The target is an AraC effector-binding domain-containing protein from Bacillota, possibly a single domain of it: MEYRIENLDFEMRIVGKGKSVKTSRPFKIIPLLWGSAKKDGFRQELIDMSWENPKCTLESLLGVCGKEAAITDEDFTYFMGVRYDGEAPSGMETLVIPQSTWAVFPNIPDAWKRLYSEWVPTSGYELANLPCIECYYGPKHKPRHELWVPVIPK

The starting design is a 68-residue minibinder with three helices: DDDDEERQFRMAAAAIPLLRFFIRRIKRAIARGDEEEKEKLIRKAIKLFSEDFSTDDIIDILERYLFA

Predicted starting complex, target first:
Amino acid sequence: MEYRIENLDFEMRIVGKGKSVKTSRPFKIIPLLWGSAKKDGFRQELIDMSWENPKCTLESLLGVCGKEAAITDEDFTYFMGVRYDGEAPSGMETLVIPQSTWAVFPNIPDAWKRLYSEWVPTSGYELANLPCIECYYGPKHKPRHELWVPVIPK
Amino acid sequence: DDDDEERQFRMAAAAIPLLRFFIRRIKRAIARGDEEEKEKLIRKAIKLFSEDFSTDDIIDILERYLFA
């Protein structure tokens, strides 16, 4: 299973919008949220913001799912944003990620199943209680997607 | 390009904490001896994930983390 370890030695700010997602249907709703963001111009606003404050780490569109303690039987928040160190524009929110360690998987579709069945049992890490992050790069980037999973050494 | 991008929008970042949420809830039901709630939660987890993920993978994960 291909992965790398990334350390955030600083507090990272993600700016965007949180959307309520029904816990009963998350895998139908989340793609529709990105589709709506494309149609109403929100996705383009995020892309434009990423140009204003480019960074080497997490320089892409981000899908952020909060820690499992924030999930209820009814709903949870899915946050669509970009890394941005400036003040959030009107109508947007700032999500703060503290100093942390991450396992980064360049193949999002397969990573979650192998995470639980293969990686966690053998890696020497345990899952941390921080959000998980999907990174969506441009169509010519390699990899096109990454999954960032917060971890702590055992 | 939009169709390819939408097809590659996977919900893995949500799948991880959601599965942890169900595992925690099922473990609590087991600790209380609530067999009906346990079975209900297992069925919910399988149903929720099986439309987009392998049912065998979900069962294997549950067996590892609930009954190990």

The target's site combines aromatic side chains, including Phe27, Trp112 and Tyr116, with acidic ones, including Glu68, Asp73 and Glu134. The binder lays its first helix across this surface, while its second meets target Phe27 and its third meets target Tyr116.

All structures and effects on binding here are computed, and none has been tested experimentally. Each trial makes replacements in the reference, the best binder so far.

## Trial 1: Phe21Leu + Ile61Lys

True or false: would Phe21Leu + Ile61Lys favor binding relative to the reference?

Prediction: False; it would strongly disfavor binding.

In the reference, binder Phe21 rests on the target loop from Ile71 to Asp73, and binder Ile61, in helix 3, lies against target Tyr116. The variant cannot be placed reliably, so its contacts are unknown. Losing a ring or putting charge into a nonpolar contact could each be responsible.

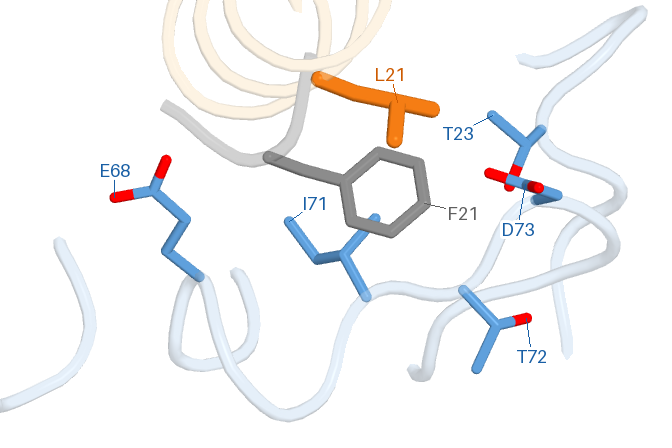
Phe21Leu near target Ile71, Thr72 and Asp73, with the old side chain gray, the new one orange and target residues blue. These views use one predicted model apiece and draw its polar contacts as dashes; a bond that most other predictions lack is treated as absent in the text.

## Trial 2: Asp2Ser + Ile61Phe

What binding outcome is expected from Asp2Ser + Ile61Phe?

Prediction: Likely much impaired relative to the reference.

Binder position 2 gives up only a glancing contact with target Lys38. Phe61 leaves target Tyr116 and merely brushes Lys113, while binder Arg64 loses target Pro121. The ring may fit helix 3's contact poorly, though neither replacement is tested alone.

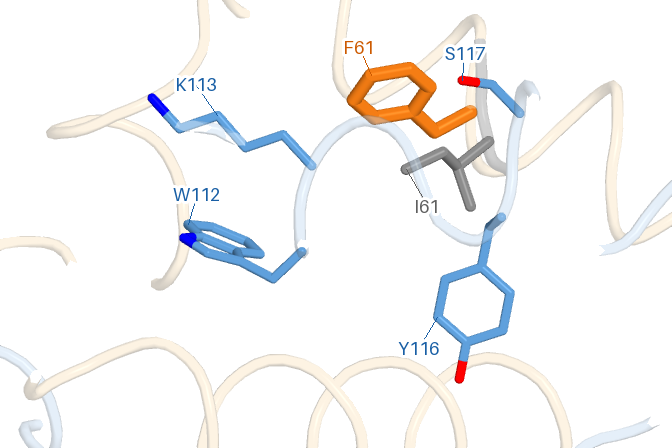
Ile61Phe near target Lys113 and Tyr116.

## Trial 3: Ala13His

Is binding lower or higher after Ala13His?

Prediction: Much lower.

Binder Ala13 nestles against the target strand from Cys132 to Glu134, hydrogen-bonding to Glu134 through its backbone. Histidine still touches Glu134 but loses that bond, and backbone bonds from binder Arg10 and Ala12 also disappear. Its bulk probably pushes this stretch off the strand.

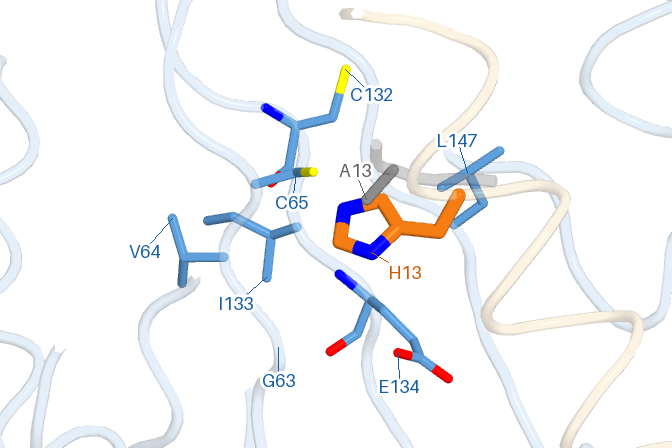
Ala13His beside target Cys132, Ile133 and Glu134.

## Trial 4: Ala15Leu + Leu48Phe

Is Ala15Leu + Leu48Phe an upgrade?

Prediction: No, a downgrade.

Both binder positions keep target Phe27, with Leu15 adding target Trp112 and Phe48 adding target Ser24. However, binder Leu18 and Phe49 lose Phe27, and binder Arg24 loses its salt bridge to target Glu68. The larger side chains may displace their neighbors.

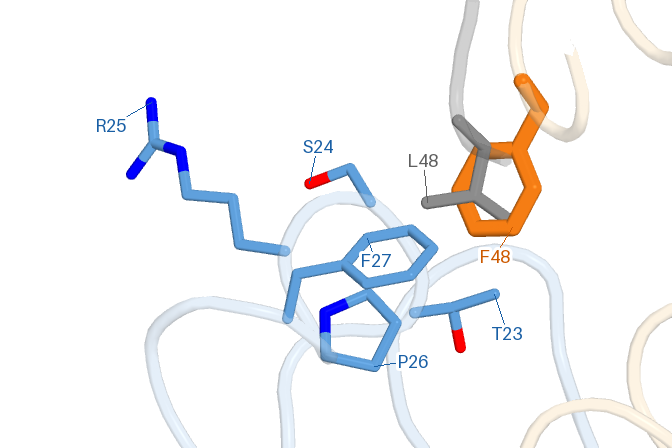
Leu48Phe near target Ser24, Pro26 and Phe27.

## Trial 5: Glu51Tyr + Tyr65Phe

True or false: would Glu51Tyr + Tyr65Phe favor binding?

Prediction: False; it would weaken binding greatly.

Binder loop position 51 has no lasting target contact before or after. Phe65 stays against target Tyr116 and adds Val120, but lacks the hydroxyl that bonds to Tyr116's backbone. That loss is a plausible cause, although Glu51Tyr may contribute.

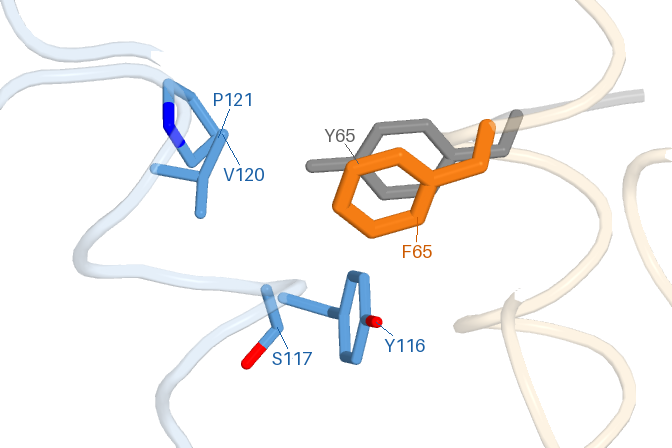
Tyr65Phe near target Tyr116 and Val120.

## Trial 6: Arg25Tyr

How is binding expected to fare with Arg25Tyr?

Prediction: Likely severely impaired relative to the reference.

Binder Arg25, in helix 1, forms a salt bridge with target Asp73. Neutral tyrosine only grazes target Ala69 and Ala70, and binder Met11, Ala13 and Pro17 lose some packing. The charge pair may help hold the whole helix in place.

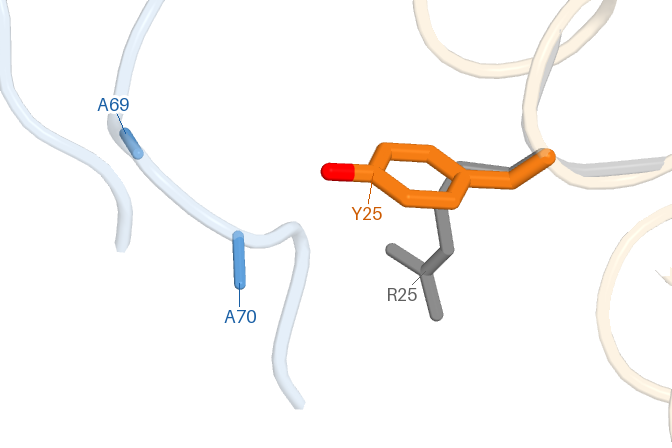
Arg25Tyr near target Ala69 and Ala70, with the old binder overlaid on the new pose.

## Trial 7: Asp57Glu

Does Asp57Glu make binding lower or higher?

Prediction: Neither; essentially the same.

Neither acid at this helix 3 position engages the target consistently, and the charge is preserved. Binder Asp52 gains a backbone hydrogen bond to target Lys113 without evident benefit. The starting design remains the reference.

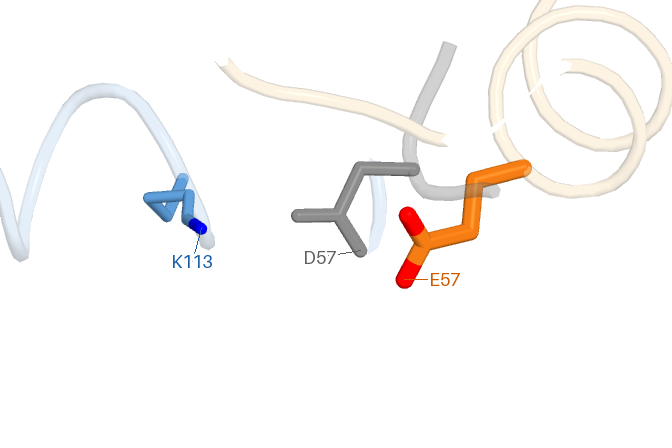
Asp57Glu with target Lys113.

## Trial 8: Leu18Val + Phe21His

Would Leu18Val + Phe21His be an upgrade?

Prediction: No, a major downgrade.

Binder Leu18 sits among target Pro26, Phe27, Ile71 and Phe76, and binder Phe21 also covers Ile71. Valine is shorter and histidine more polar, so either could weaken this hydrophobic cluster. No dependable bound structure emerges to test that idea.

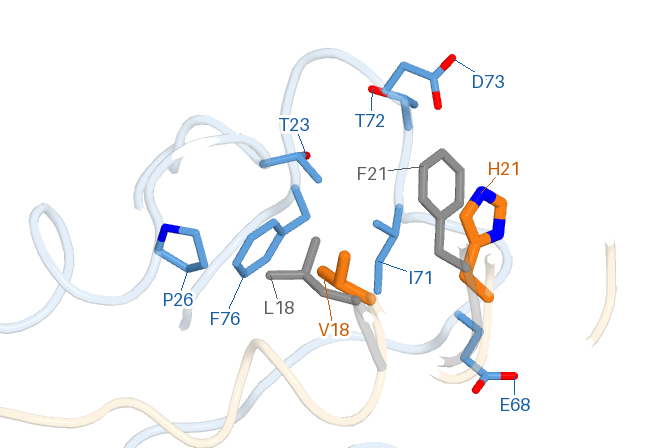
Leu18Val + Phe21His near target Pro26, Ile71 and Phe76.

## Trial 9: Arg25Ile

True or false: would Arg25Ile favor binding?

Prediction: False; it would disfavor binding.

Isoleucine gives up the salt bridge to target Asp73 and finds no stable partner. With both tyrosine and isoleucine falling short, arginine's reach and positive charge appear to matter here.

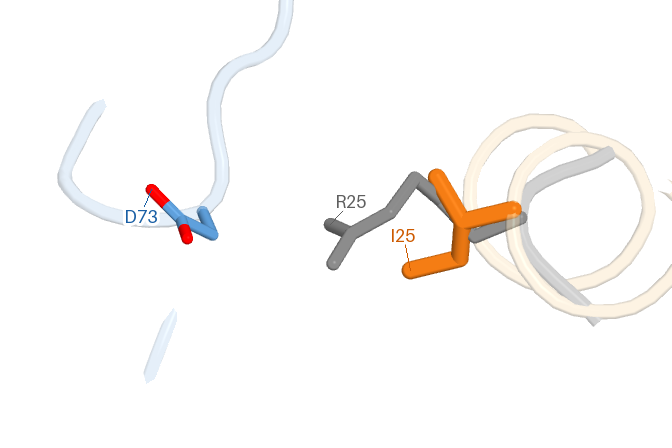
Arg25Ile with target Asp73.

## Trial 10: Leu19Met

What is the expected effect of Leu19Met on binding?

Prediction: Likely improved relative to the reference.

Binder Leu19, in helix 1, leans on target Tyr116. Methionine keeps that contact and reaches target Trp112, while binder Pro17 gains target Cys132. A flexible, unbranched chain may settle more easily against these rings. Leu19Met is carried forward.

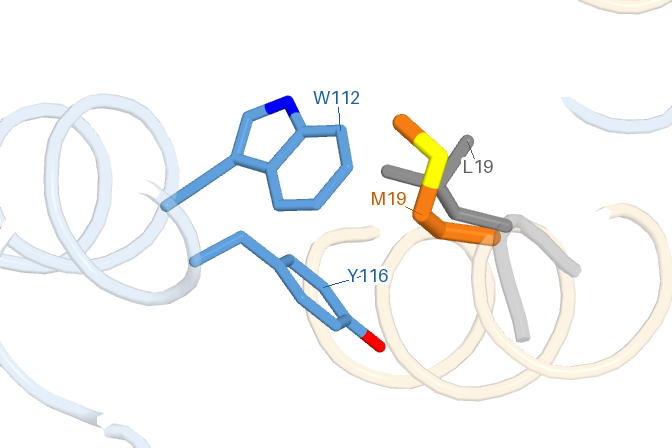
Leu19Met beside target Trp112 and Tyr116.

## Trial 11: Leu48Ile + Phe49Asn

Is binding lower or higher with Leu48Ile + Phe49Asn?

Prediction: Far lower.

In the reference's second helix, Leu48 covers target Pro26 and Phe27, and Phe49 meets target Phe27 and Trp112. The variant's placement is too uncertain to interpret. Small, polar asparagine seems ill suited to this aromatic surface, but isoleucine's different branching could also hurt.

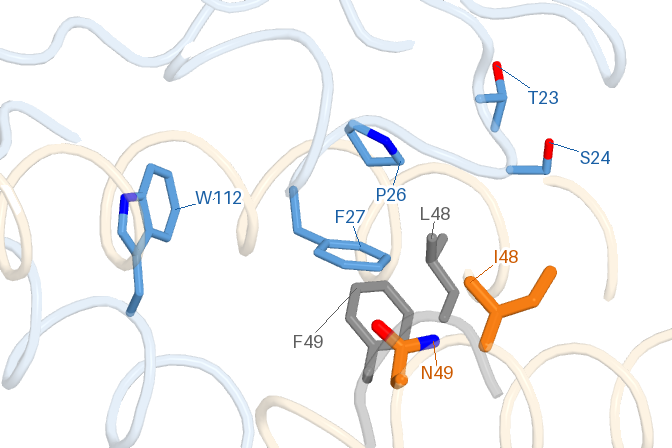
Leu48Ile + Phe49Asn near target Pro26, Phe27 and Trp112.

## Trial 12: Asp3Asn + Ile61Ala

Does Asp3Asn + Ile61Ala upgrade the binder?

Prediction: No, it is a steep downgrade.

Binder position 3 loses a faint contact with target Lys38, Ala61 no longer reaches target Tyr116, and binder Asp52 parts from target Trp112. Gains elsewhere, including a salt bridge from binder Glu51 to target Lys28, do not compensate. Isoleucine seems well sized for position 61, although every alternative comes paired with another replacement.

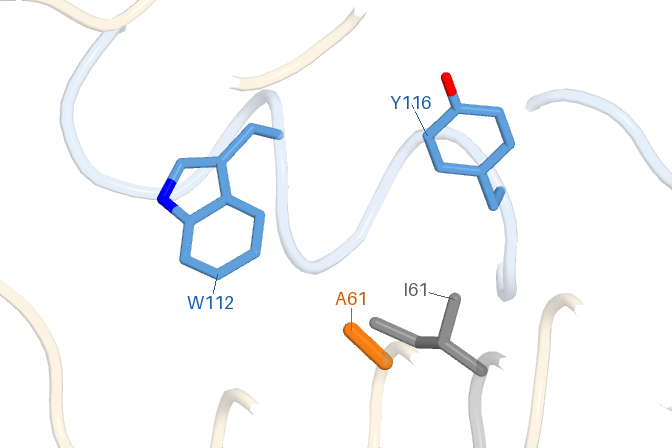
Ile61Ala near target Trp112 and Tyr116.

## Trial 13: Phe21Trp + Leu48Lys

True or false: would Phe21Trp + Leu48Lys favor binding?

Prediction: False; it would sharply disfavor binding.

The variant has no convincing position on the target. Tryptophan may crowd the target's Ile71 loop, where phenylalanine fits, and lysine brings charge to a contact with nonpolar target Pro26 and Phe27. Their effects cannot be separated.

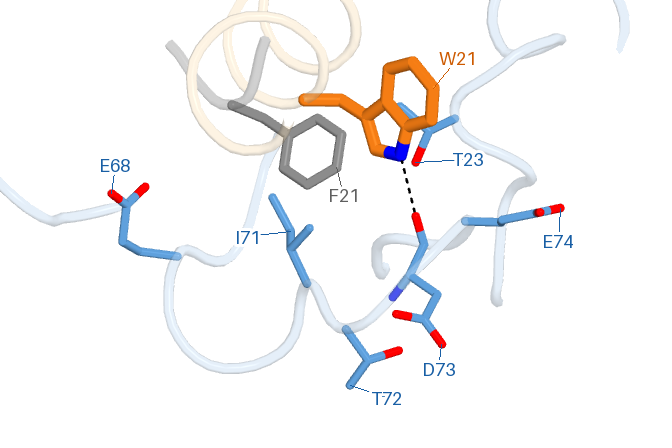
Phe21Trp near target Ile71, Thr72 and Asp73.

## Trial 14: Ala13Ser + Phe21Leu

What should Ala13Ser + Phe21Leu do to binding?

Prediction: Likely impair it relative to the reference.

Binder Ser13 keeps the backbone bond to target Glu134 and adds a side-chain hydrogen bond, but loses target Cys132 and Ile133. Binder Leu21 retains target Ile71 while losing Thr72 and Asp73. The added bond apparently cannot repay the lost packing.

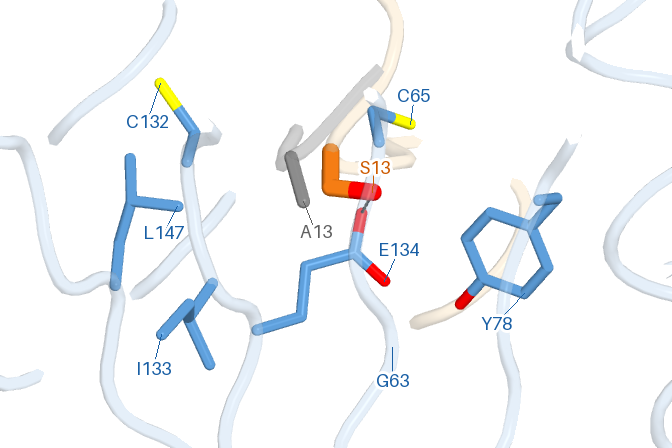
Ala13Ser beside target Cys132, Ile133 and Glu134.

## Trial 15: Ile23Arg

Will binding be lower or higher after Ile23Arg?

Prediction: Much lower.

Binder Ile23 only skims target Tyr116, and arginine makes no persistent contact. Binder Pro17 loses target Cys132, and binder Asp52 loses its hydrogen bond to target Trp112. These modest changes do not readily explain so large a drop; arginine might disturb the binder's own packing.

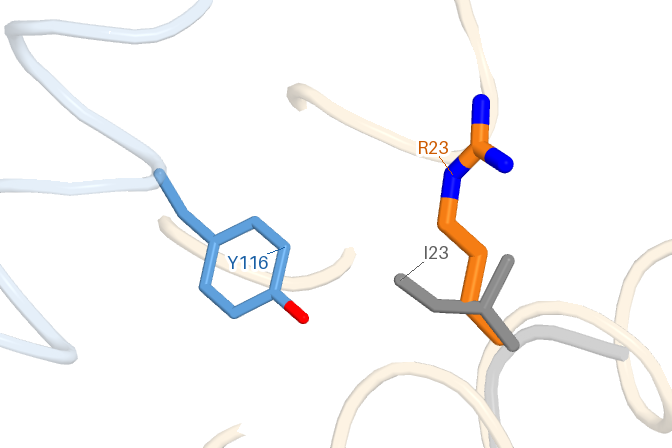
Ile23Arg near target Tyr116.

## Trial 16: Gln8Tyr + Pro17His

Is Gln8Tyr + Pro17His an upgrade on the reference?

Prediction: No, a downgrade.

Binder position 8 goes from no regular contact to a light touch on target Pro109. His17 keeps target Cys65 and Ile71 but loses Glu68 and Cys132, and binder Ala13, Ala14 and Leu18 shed some packing. Histidine's ring may fit awkwardly, though Gln8Tyr could share responsibility.

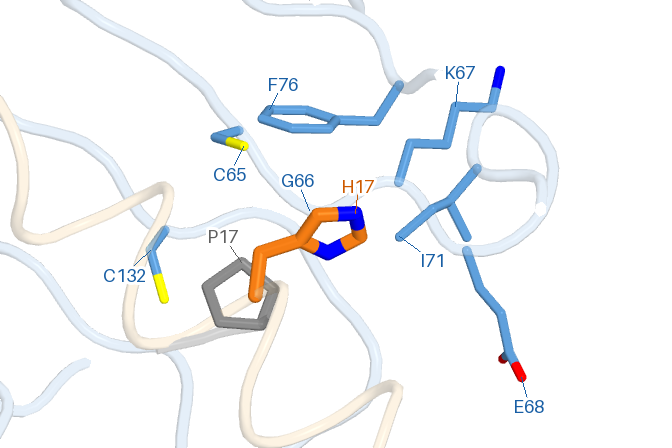
Pro17His among target Cys65, Glu68, Ile71 and Cys132.

## Trial 17: Pro17Gln

True or false: would Pro17Gln favor binding?

Prediction: True.

Binder Pro17 offers only packing, against target Cys65, Glu68, Ile71 and Cys132. Glutamine lies along target Cys65, Gly66, Lys67 and Cys132 and hydrogen-bonds to the backbones of Cys65, Gly66 and Leu130. Its flexible amide can both donate and accept such bonds, which probably outweighs losses elsewhere, including binder Met19's contact with target Trp112. Pro17Gln joins the reference.

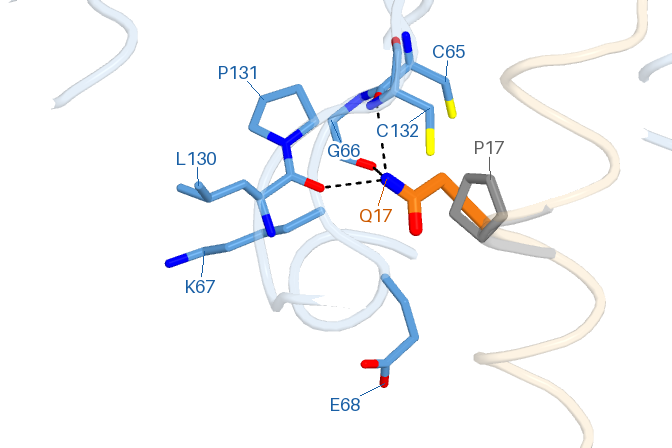
Pro17Gln among target Cys65, Gly66, Leu130 and Cys132.

## Trial 18: Ile16Val

What binding outcome is expected from Ile16Val?

Prediction: Likely comparable to the reference.

Binder Ile16 fits among target Trp112, Leu115, Tyr116, Cys132 and Leu147. Valine keeps only Leu115, Cys132 and the backbone bond to Tyr116. Binder Arg20 gains a backbone bond to target Tyr116, while binder Gln17 loses its bond to target Cys65. The contacts do not clearly explain this tolerance, and Ile16 stays.

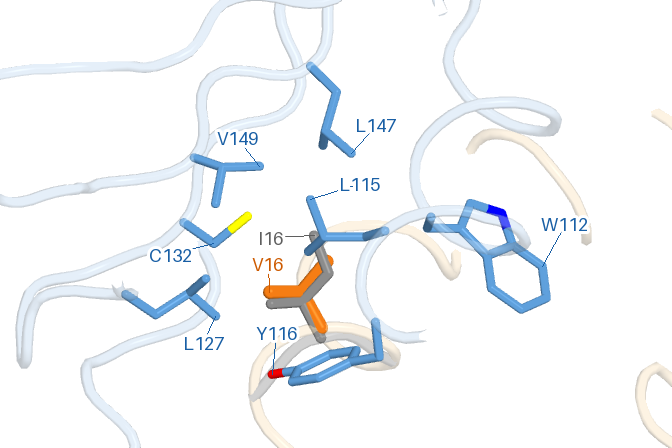
Ile16Val among target Trp112, Leu115, Tyr116 and Cys132.

## Trial 19: Glu5Arg + Phe9Ile

Is binding lower or higher after Glu5Arg + Phe9Ile?

Prediction: Higher.

Binder Glu5 has no steady partner in the reference, and arginine just brushes target Pro109. Binder Ile9 keeps target Pro109 and His145, loses Ile108, and exchanges a backbone bond to Tyr136 for packing against it. Salt bridges appear from binder Arg20 to target Glu68 and from binder Glu51 to target Lys28. The binder may sit more favorably, but neither replacement can be credited alone. Both are kept.

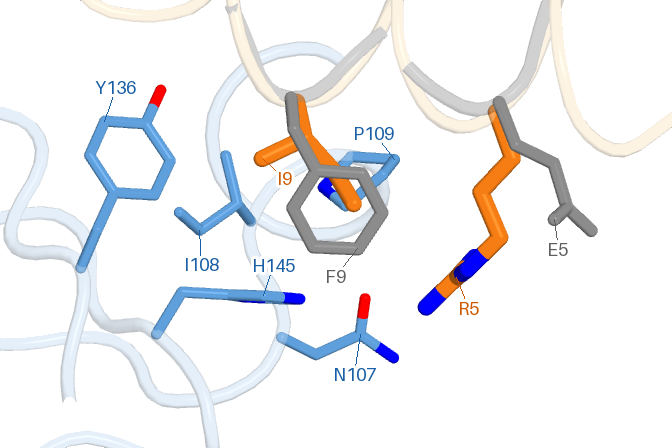
Glu5Arg + Phe9Ile near target Pro109, Tyr136 and His145.

## What the target asks of a binder

The best design overall carries Glu5Arg + Phe9Ile + Pro17Gln + Leu19Met and is predicted to bind far better than the start: DDDDRERQIRMAAAAIQLMRFFIRRIKRAIARGDEEEKEKLIRKAIKLFSEDFSTDDIIDILERYLFA

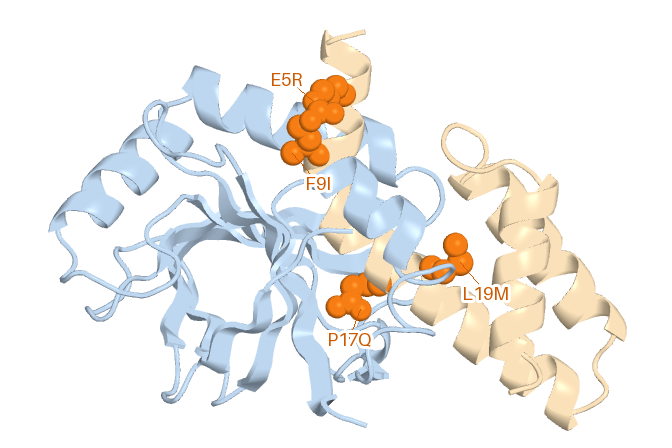
The final complex, with the target pale blue, the binder pale orange and side chains that differ from the start as orange spheres.

The predictions favor a first helix that lies close against the target. That means small alanine at binder position 13 beside target Glu134, glutamine at 17 to bond with the target backbone, and methionine at 19 against target Tyr116. Position 16 accepts isoleucine or valine, Arg25 supplies the positive charge for target Asp73, and Arg5 with Ile9 is favored as a pair.

Paired replacements suggest, less firmly, keeping binder Ala15, Leu18, Leu48 and Phe49 as a nonpolar cluster around target Phe27, aromatic Phe21 on the target's Ile71 loop, and Ile61 and hydroxyl-bearing Tyr65 at target Tyr116.

The predictions disfavor bulk at binder position 13, the neutral side chains tried at 25, arginine at 23, and variants that put polar or charged groups into the hydrophobic contacts. They favor new contacts that leave the surrounding fit largely intact.